Engineer: The site includes a phenylalanine at the very tip of the target chain, beside a helical surface rich in acidic residues. The target is a 4a-hydroxytetrahydrobiopterin dehydratase from Chloroflexota, and the binder is a nanobody.

The target sequence is: MSNPVDNWEIKDNRLYRKYEFSSFMDAINFINQVAEIADAMDHHPVIKNVYNTVEFELWSHDKNAITDSDYSLADSIEGLREEKNEF

The starting nanobody, our first baseline, is: QVQLQESGGGLVQSGGSLRLSCAASRNNNPLYYMGWYRQAPGNQRELVASILVLSAPDYVDSVKGRFTISRDIAENTVYLQMNSLNPEDTAVYYCKGRLRIRGKKLDYWGKGTQVTVSS

Folding the sequences together gives this model.
């Protein structure tokens, strides 16, 4: 399986990632950070939040495939998570 | 291959203010981390302020209350408002941005802008 972004997997031709947080509000704050990046890229994920967990699915709807934009968004999401852990 | 360009440096009297700007290439993904560093002659480059998307900024103690970092995510731009400047703030100020590409963390630096505070 070719997956250029660590901790992301390919499921049903989509990039998939699940994160867990210490609280609901931490999960929501992270979603808002991702939303800002996604809007700036004009490329948006499927987001599922249940309490302290957040799942992302990335694919390019117009191309019915995973594209470079999906990998770039996954990279940014991982980068945000990594920096949060280091503070 | 992100390109960062600083502007807004110059000469200012002690007690004065300057506003620095740093623009990144708009055709790149938004930088999830941006910051300002400075280097005075004979010293190592030090962090001044940094900011993530929608996070409280970080500041070095010596500038807290005087400097404010902010950013415009859509324009891929970061700002540093510097108030109550003193001669110890004299340095070349560098913009830093961070991306992750194919799982690899990459840091990009601007060429720097000179800030000189006269006594």
């Amino acid at each position: 399986m070719s997956n250029p972004v660590d901790n992301w997997e390919i499921k049903d031709n989509r990039l998939y990632r699940k994160y867990e947080f210490s609280s609901f509000m931490d999960a929501i704050n992270f979603i808002n950070q991702v939303a800002e990046i996604a809007d700036a890229m004009d490329h948006h994920p499927v987001i599922k939040n249940v309490y302290n967990t957040v799942e992302f699915e990335l694919w390019s709807h117009d191309k019915n495939a995973i594209t470079d934009s999906d990998y770039s968004l996954a990279d940014s999401i991982e980068g945000l998570r990594e920096e949060k852990n280091e503070f | 291959q992100v390109q960062l360009q600083e502007s807004g440096g110059g000469l200012v009297q002690s007690g004065g203010s300057l506003r620095l700007s740093c623009a990144a290439s708009r055709n790149n993904n938004p930088l999830y981390y941006m910051g300002w560093y400075r280097q005075a002659p004979g010293n190592q480059r030090e962090l001044v302020a940094s900011i993530l998307v929608l996070s409280a900024p970080d500041y070095v103690d010596s500038v807290k209350g005087r400097f404010t970092i902010s950013r415009d995510i859509a324009e891929n731009t970061v700002y540093l408002q510097m108030n109550s400047l003193n001669p110890e703030d004299t340095a070349v100020y560098y913009c830093k941005g961070r991306l992750r590409i194919r799982g690899k963390k990459l840091d990009y630096w601007g060429k720097g802008t000179q800030v000189t505070v006269s006594s």

Analyst: Every structure and every effect on binding here is computed, not measured. Numbering runs sequentially along each chain, without an antibody scheme, and mutations are always in the nanobody.

Engineer: What does P30N do in CDR1?

Analyst: Pro30 rests against the target's Ile37, Ala40 and Met41. The candidate ranks worse. Asn30 trades that patch for a backbone hydrogen bond to target Ser76, and the nanobody's Asn29 loses its bond to target Ser72. A polar amide probably suits this greasy spot poorly.

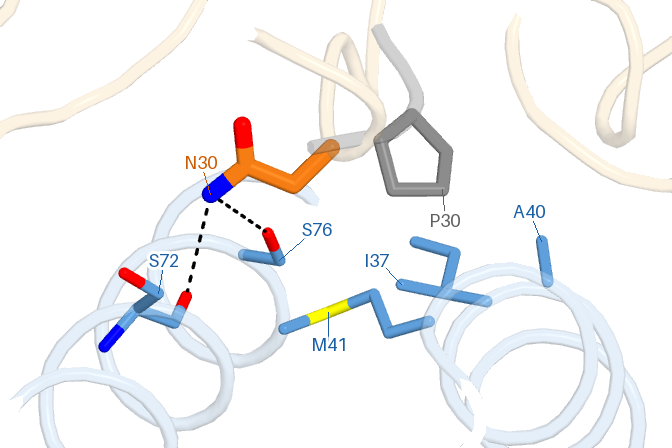
P30N is shown near target Ile37, Ala40 and Met41, with the old side chain gray, the new one orange and target residues blue. Throughout, dashed lines are the polar contacts of just the one model drawn; the text goes by what most predictions agree on, which may be fewer bonds.

Engineer: And I101R in CDR3?

Analyst: Ile101 only grazes target Asp75. The ranking holds level. Arginine also just brushes Asp75, so a nearby acid does not guarantee a salt bridge.

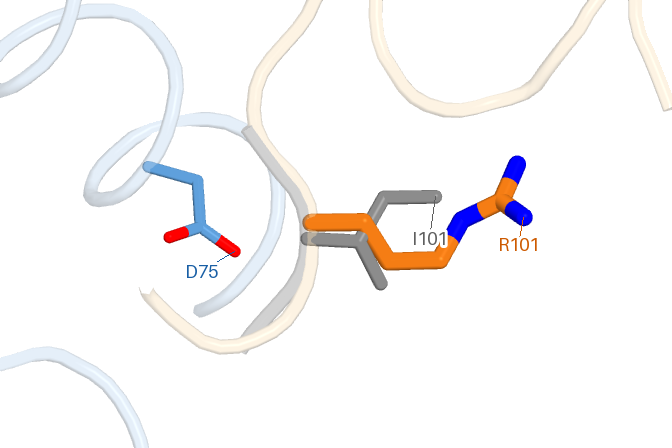
I101R is shown beside target Asp75.

Engineer: What about D58Y with I101L?

Analyst: Asp58 in CDR2 has no lasting target contact, and Ile101 skims Asp75. The pair is predicted to diminish binding. Neither replacement engages the target any further, and the contacts leave the drop unexplained.

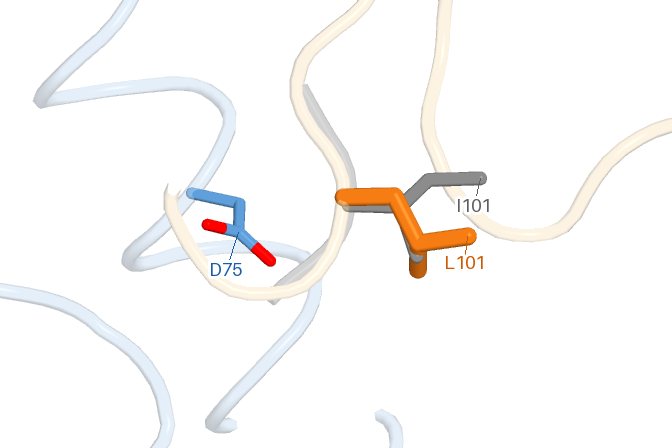
I101L is shown beside target Asp75.

Engineer: Suppose D58N comes with G103M?

Analyst: Asp58 is unengaged, while Gly103 in CDR3 hydrogen-bonds through its backbone to target Pro4 and Asp75. Predicted binding is about unchanged. Asn58 stays free, and Met103 gives up those bonds to lie along target Pro4, Val5 and Asp6, possibly an even exchange.

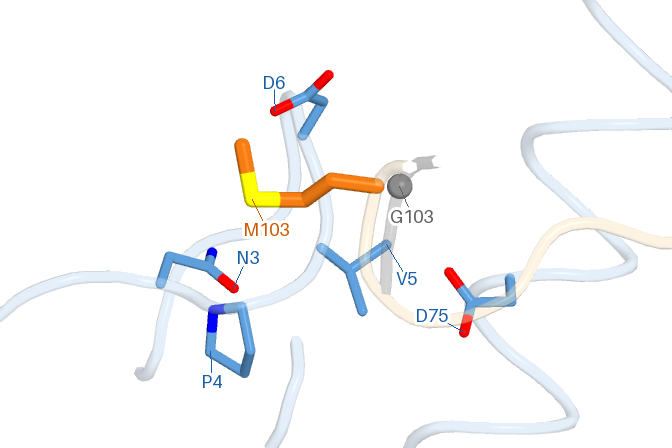
G103M is shown with target Pro4, Val5, Asp6 and Asp75.

Engineer: How do P30V and Y33R fare in CDR1?

Analyst: Pro30 covers the hydrophobic patch, and Tyr33 has no consistent partner. This candidate ranks better and becomes the baseline. Val30 keeps target Ile37 and Met41, while Arg33 reaches target Lys84 and the terminal Phe87. The nanobody's Tyr32 gains a hydrogen bond to target Glu82, and its framework Tyr37 one to the Phe87 backbone. A firmer hold on the target's tail may explain it, though neither mutation is isolated.

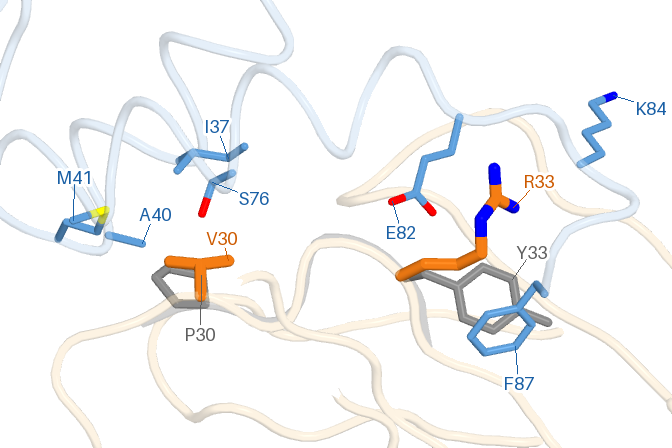
P30V and Y33R are shown with target Ile37, Met41, Lys84 and Phe87.

Engineer: Next, Y32V with V53K?

Analyst: Tyr32 lies over target Gly79 and bonds to Glu82, while Val53 in CDR2 meets target Glu36 and Ile37. Together the mutations are predicted to diminish binding sharply. Val32 retains only Gly79, and Lys53 shifts to target Leu80. Losing the ring's reach or putting a charge beside hydrophobic residues could each be costly.

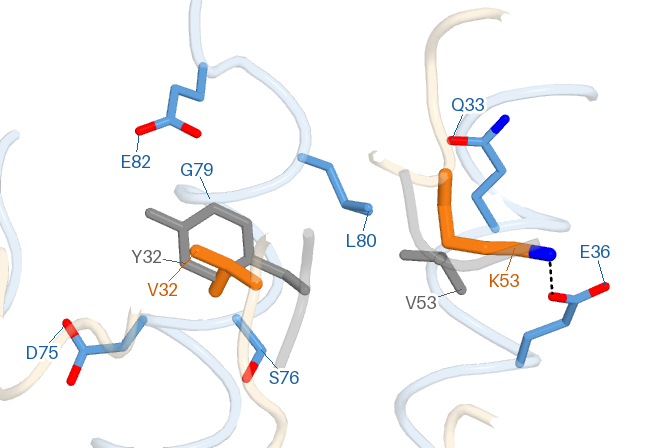
Y32V and V53K are shown with target Glu36, Gly79, Leu80 and Glu82.

Engineer: What happens with N29S and I101L?

Analyst: Asn29 in CDR1 hydrogen-bonds to target Ser72, and Ile101 sits at the fringe of Asp75. The candidate ranks about even with the baseline. Ser29 loses the bond and Leu101 stays peripheral, suggesting that the Ser72 bond is dispensable.

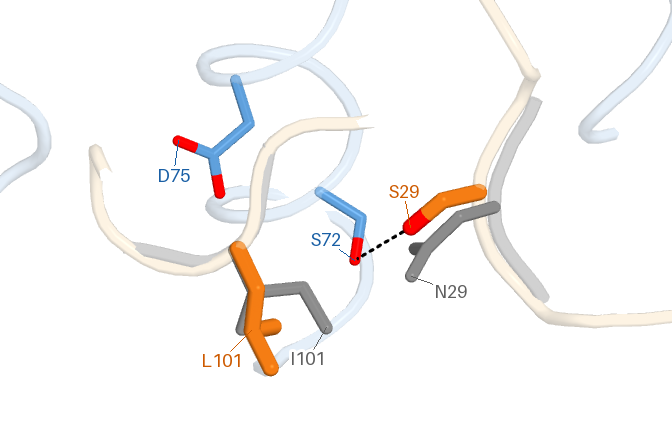
N29S and I101L are shown with target Ser72 and Asp75.

Engineer: And V53A with K105R?

Analyst: Val53 touches target Glu36 and Ile37, while Lys105 in CDR3 leans on target Glu82 and pairs with Glu86. The combination is predicted to boost binding, and both mutations carry forward. Ala53 keeps the same partners, Arg105 forms a salt bridge with Glu82, and the nanobody's Leu54 gains a backbone hydrogen bond to Glu36. The smaller alanine may let CDR2 settle against the helix, but this pair cannot separate the effects.

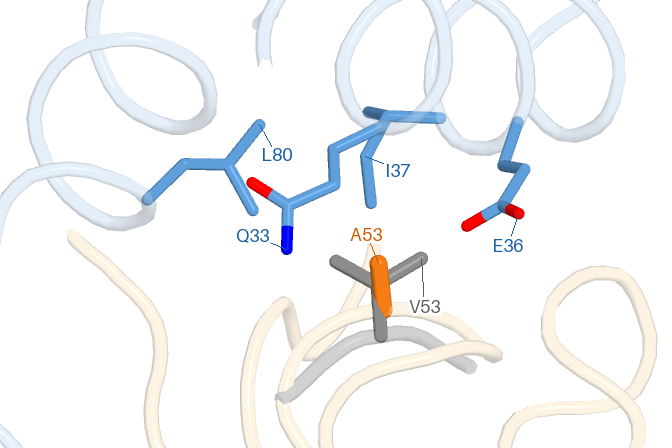
V53A is shown with target Gln33, Glu36, Ile37 and Leu80.

Engineer: What of L54M plus R102Y?

Analyst: Leu54 contacts target Glu36. Arg102 in CDR3 touches target Pro4 and Tyr71, pairs with Asp68 and bonds through its backbone to Asp75. The ranking hardly moves. Met54 behaves like leucine, and Tyr102 keeps the same partners, with a hydrogen bond replacing the salt bridge. The charge there appears optional.

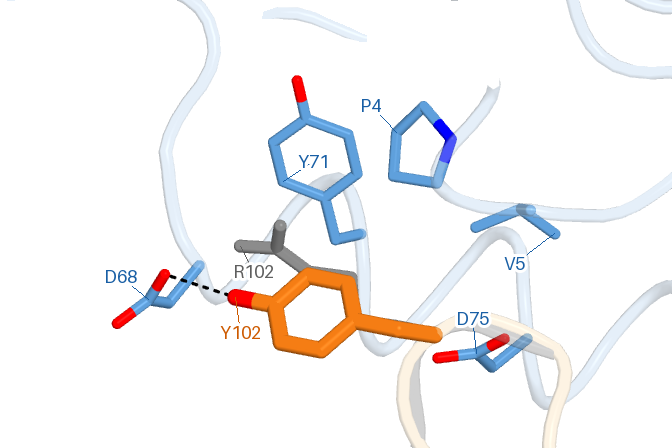
R102Y is shown with target Pro4, Asp68, Tyr71 and Asp75.

Engineer: How about G103S with R105K?

Analyst: The Gly103 backbone bonds to target Asp75, and Arg105 pairs with target Glu82. No real change in binding is predicted. Ser103 keeps its backbone bond and adds one to the backbone of target Asp6, while Lys105 switches to Glu86. Extra contact does not always raise the ranking.

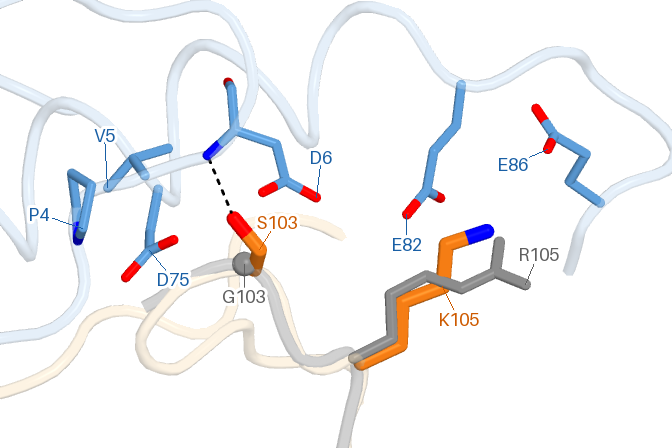
G103S and R105K are shown with target Asp6, Asp75, Glu82 and Glu86.

Engineer: What does L54F do alone?

Analyst: Leu54 rests on target Glu36 and bonds to it through the backbone. Phenylalanine ranks better and joins the baseline. It preserves those contacts and extends to target Ala40. The nanobody's Val30 now reaches Ala40 too, and its Ser55 gains a backbone bond to Glu36. The broad ring probably covers the patch's edge more fully than leucine or methionine.

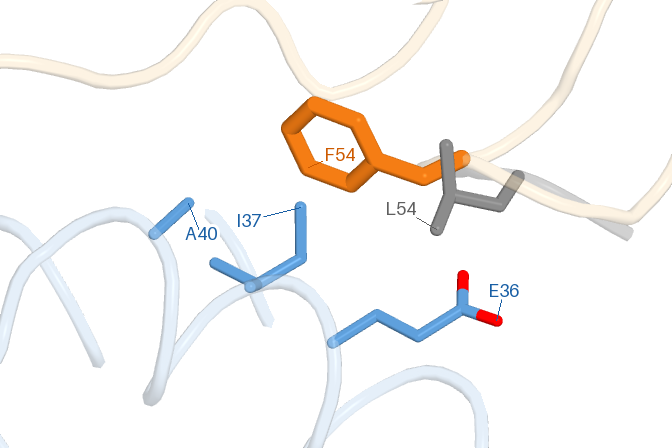
L54F is shown with target Glu36, Ile37 and Ala40.

Engineer: And R105K by itself?

Analyst: Arg105 lies against target Glu82 in a salt bridge. The result is effectively a tie. Lysine still touches Glu82 but pairs with Glu86, so either base seems to serve. That hints that V53A drives the earlier joint gain, although the background now differs.

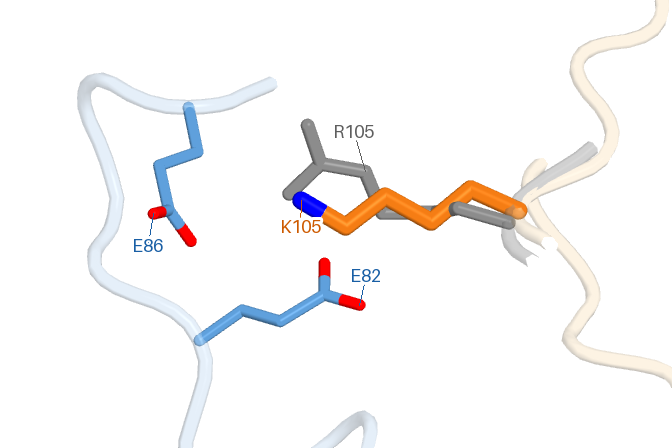
R105K is shown with target Glu82 and Glu86.

Engineer: What follows from Y32T with S55N?

Analyst: Tyr32 spans target Gly79 and Glu82, and Ser55 in CDR2 hydrogen-bonds to target Glu36. The candidate ranks far worse. Thr32 touches target Ser76 and Gly79 but misses Glu82, Asn55 scarcely reaches Glu36, and the nanobody's Ala53 loses its contacts. Both loops appear to loosen, and either mutation could be responsible.

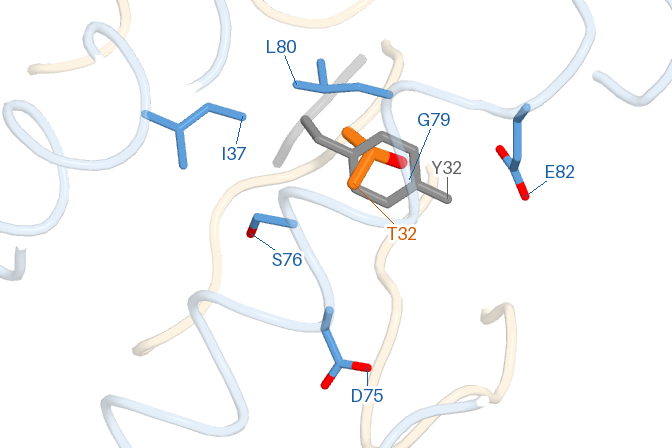
Y32T is shown with target Ser76, Gly79 and Glu82.

Engineer: Then Y32N alone?

Analyst: Tyr32 lies against target Gly79 and Glu82 and hydrogen-bonds to the latter. Asparagine is predicted to diminish binding greatly. It keeps Gly79 and the hydrogen bond, yet no longer lies against Glu82, and the nanobody's Ala53 and Phe54 lose contacts with target Glu36. The bond alone seems insufficient. The ring likely fills the space above glycine, which has no side chain, and steadies the neighboring loop.

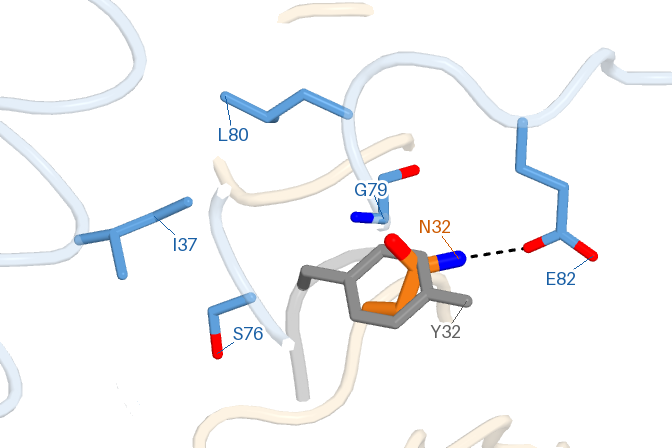
Y32N is shown with target Gly79 and Glu82.

Engineer: What about Y32L with G35Y?

Analyst: Tyr32 has those same partners, and Gly35 in CDR1 is just within reach of target Phe87. This pair ranks much worse. Leu32 meets target Ser76 and Gly79 without Glu82, Tyr35 only brushes target Glu83, and the nanobody's Tyr37 loses its bond to Phe87. Leucine may be a poor substitute for a flat ring, and bulk at 35 may disturb the target's tail.

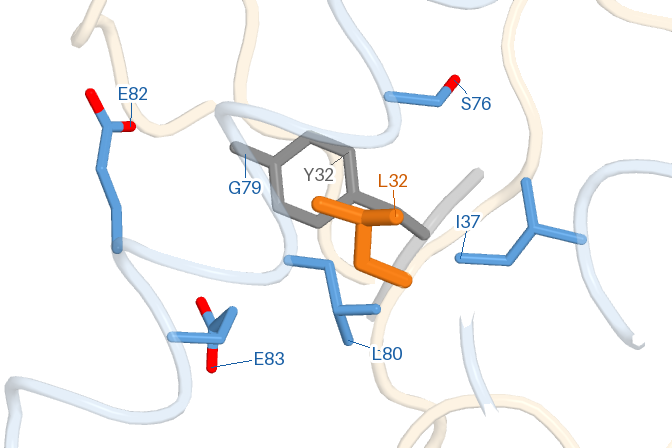
Y32L is shown with target Ser76, Gly79 and Glu82.

Engineer: And R33D with R102I?

Analyst: Arg33 bonds to the backbone of target Glu82 and lies along Lys84 and Phe87. Arg102 engages target Asp68, Tyr71 and Asp75. The pair is predicted to diminish binding severely. No reliable pose emerges, so new contacts cannot be described. Aspartate may be repelled by the acidic surface, and isoleucine lacks the polar tip that arginine and tyrosine offer Asp68.

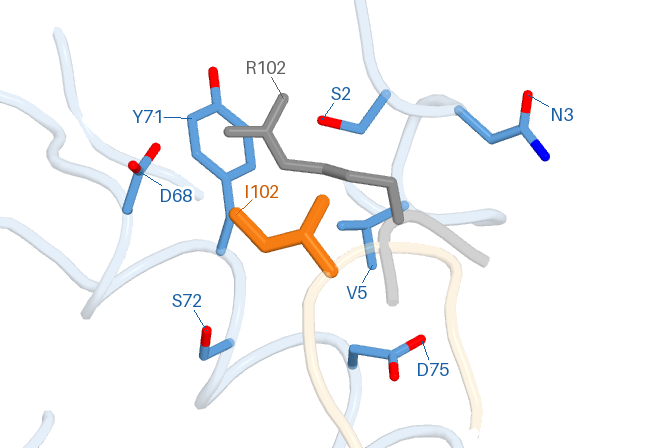
R102I is shown with target Asp68, Tyr71 and Asp75.

Engineer: Which design comes out best overall?

Analyst: The baseline carrying P30V, Y33R, V53A, L54F and K105R. It ranks far better than the start, with a confidently predicted interface.

Its sequence is: QVQLQESGGGLVQSGGSLRLSCAASRNNNVLYRMGWYRQAPGNQRELVASILAFSAPDYVDSVKGRFTISRDIAENTVYLQMNSLNPEDTAVYYCKGRLRIRGKRLDYWGKGTQVTVSS

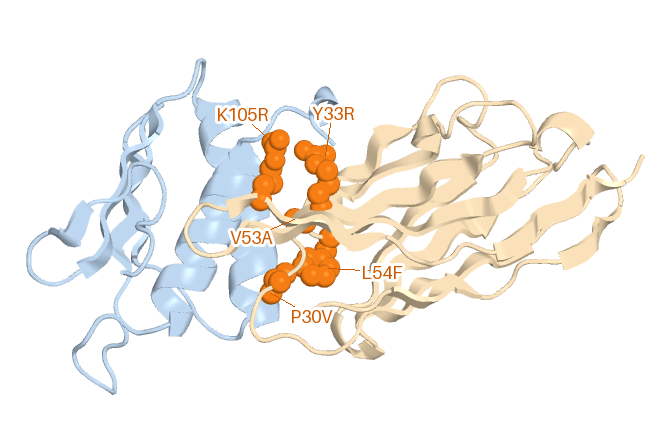
The final complex is shown with the target pale blue, the nanobody pale orange and side chains differing from the start as orange spheres.

Engineer: So what does this target want from a binder?

Analyst: The predictions favor nonpolar cover for target Ile37, Ala40 and Met41, supplied by the nanobody's Val30, small Ala53 and aromatic Phe54, with Ser55 bonding to target Glu36. Tyrosine at 32, over target Gly79 and Glu82, is the clearest preference, since every candidate replacing it ranks far worse. The nanobody's Arg33, Tyr37 and Arg98 help enclose target Phe87, and its Arg98, Arg100 and Arg105 pair with target Glu82.

There is modelled latitude at nanobody positions 29, 101 and 103, for lysine at 105, and for tyrosine at 102. The predictions argue against asparagine at 30 and smaller side chains at 32. Lysine at 53, aspartate at 33, isoleucine at 102, asparagine at 55 and tyrosine at 35 or 58 also warrant caution, though each appears only alongside another mutation.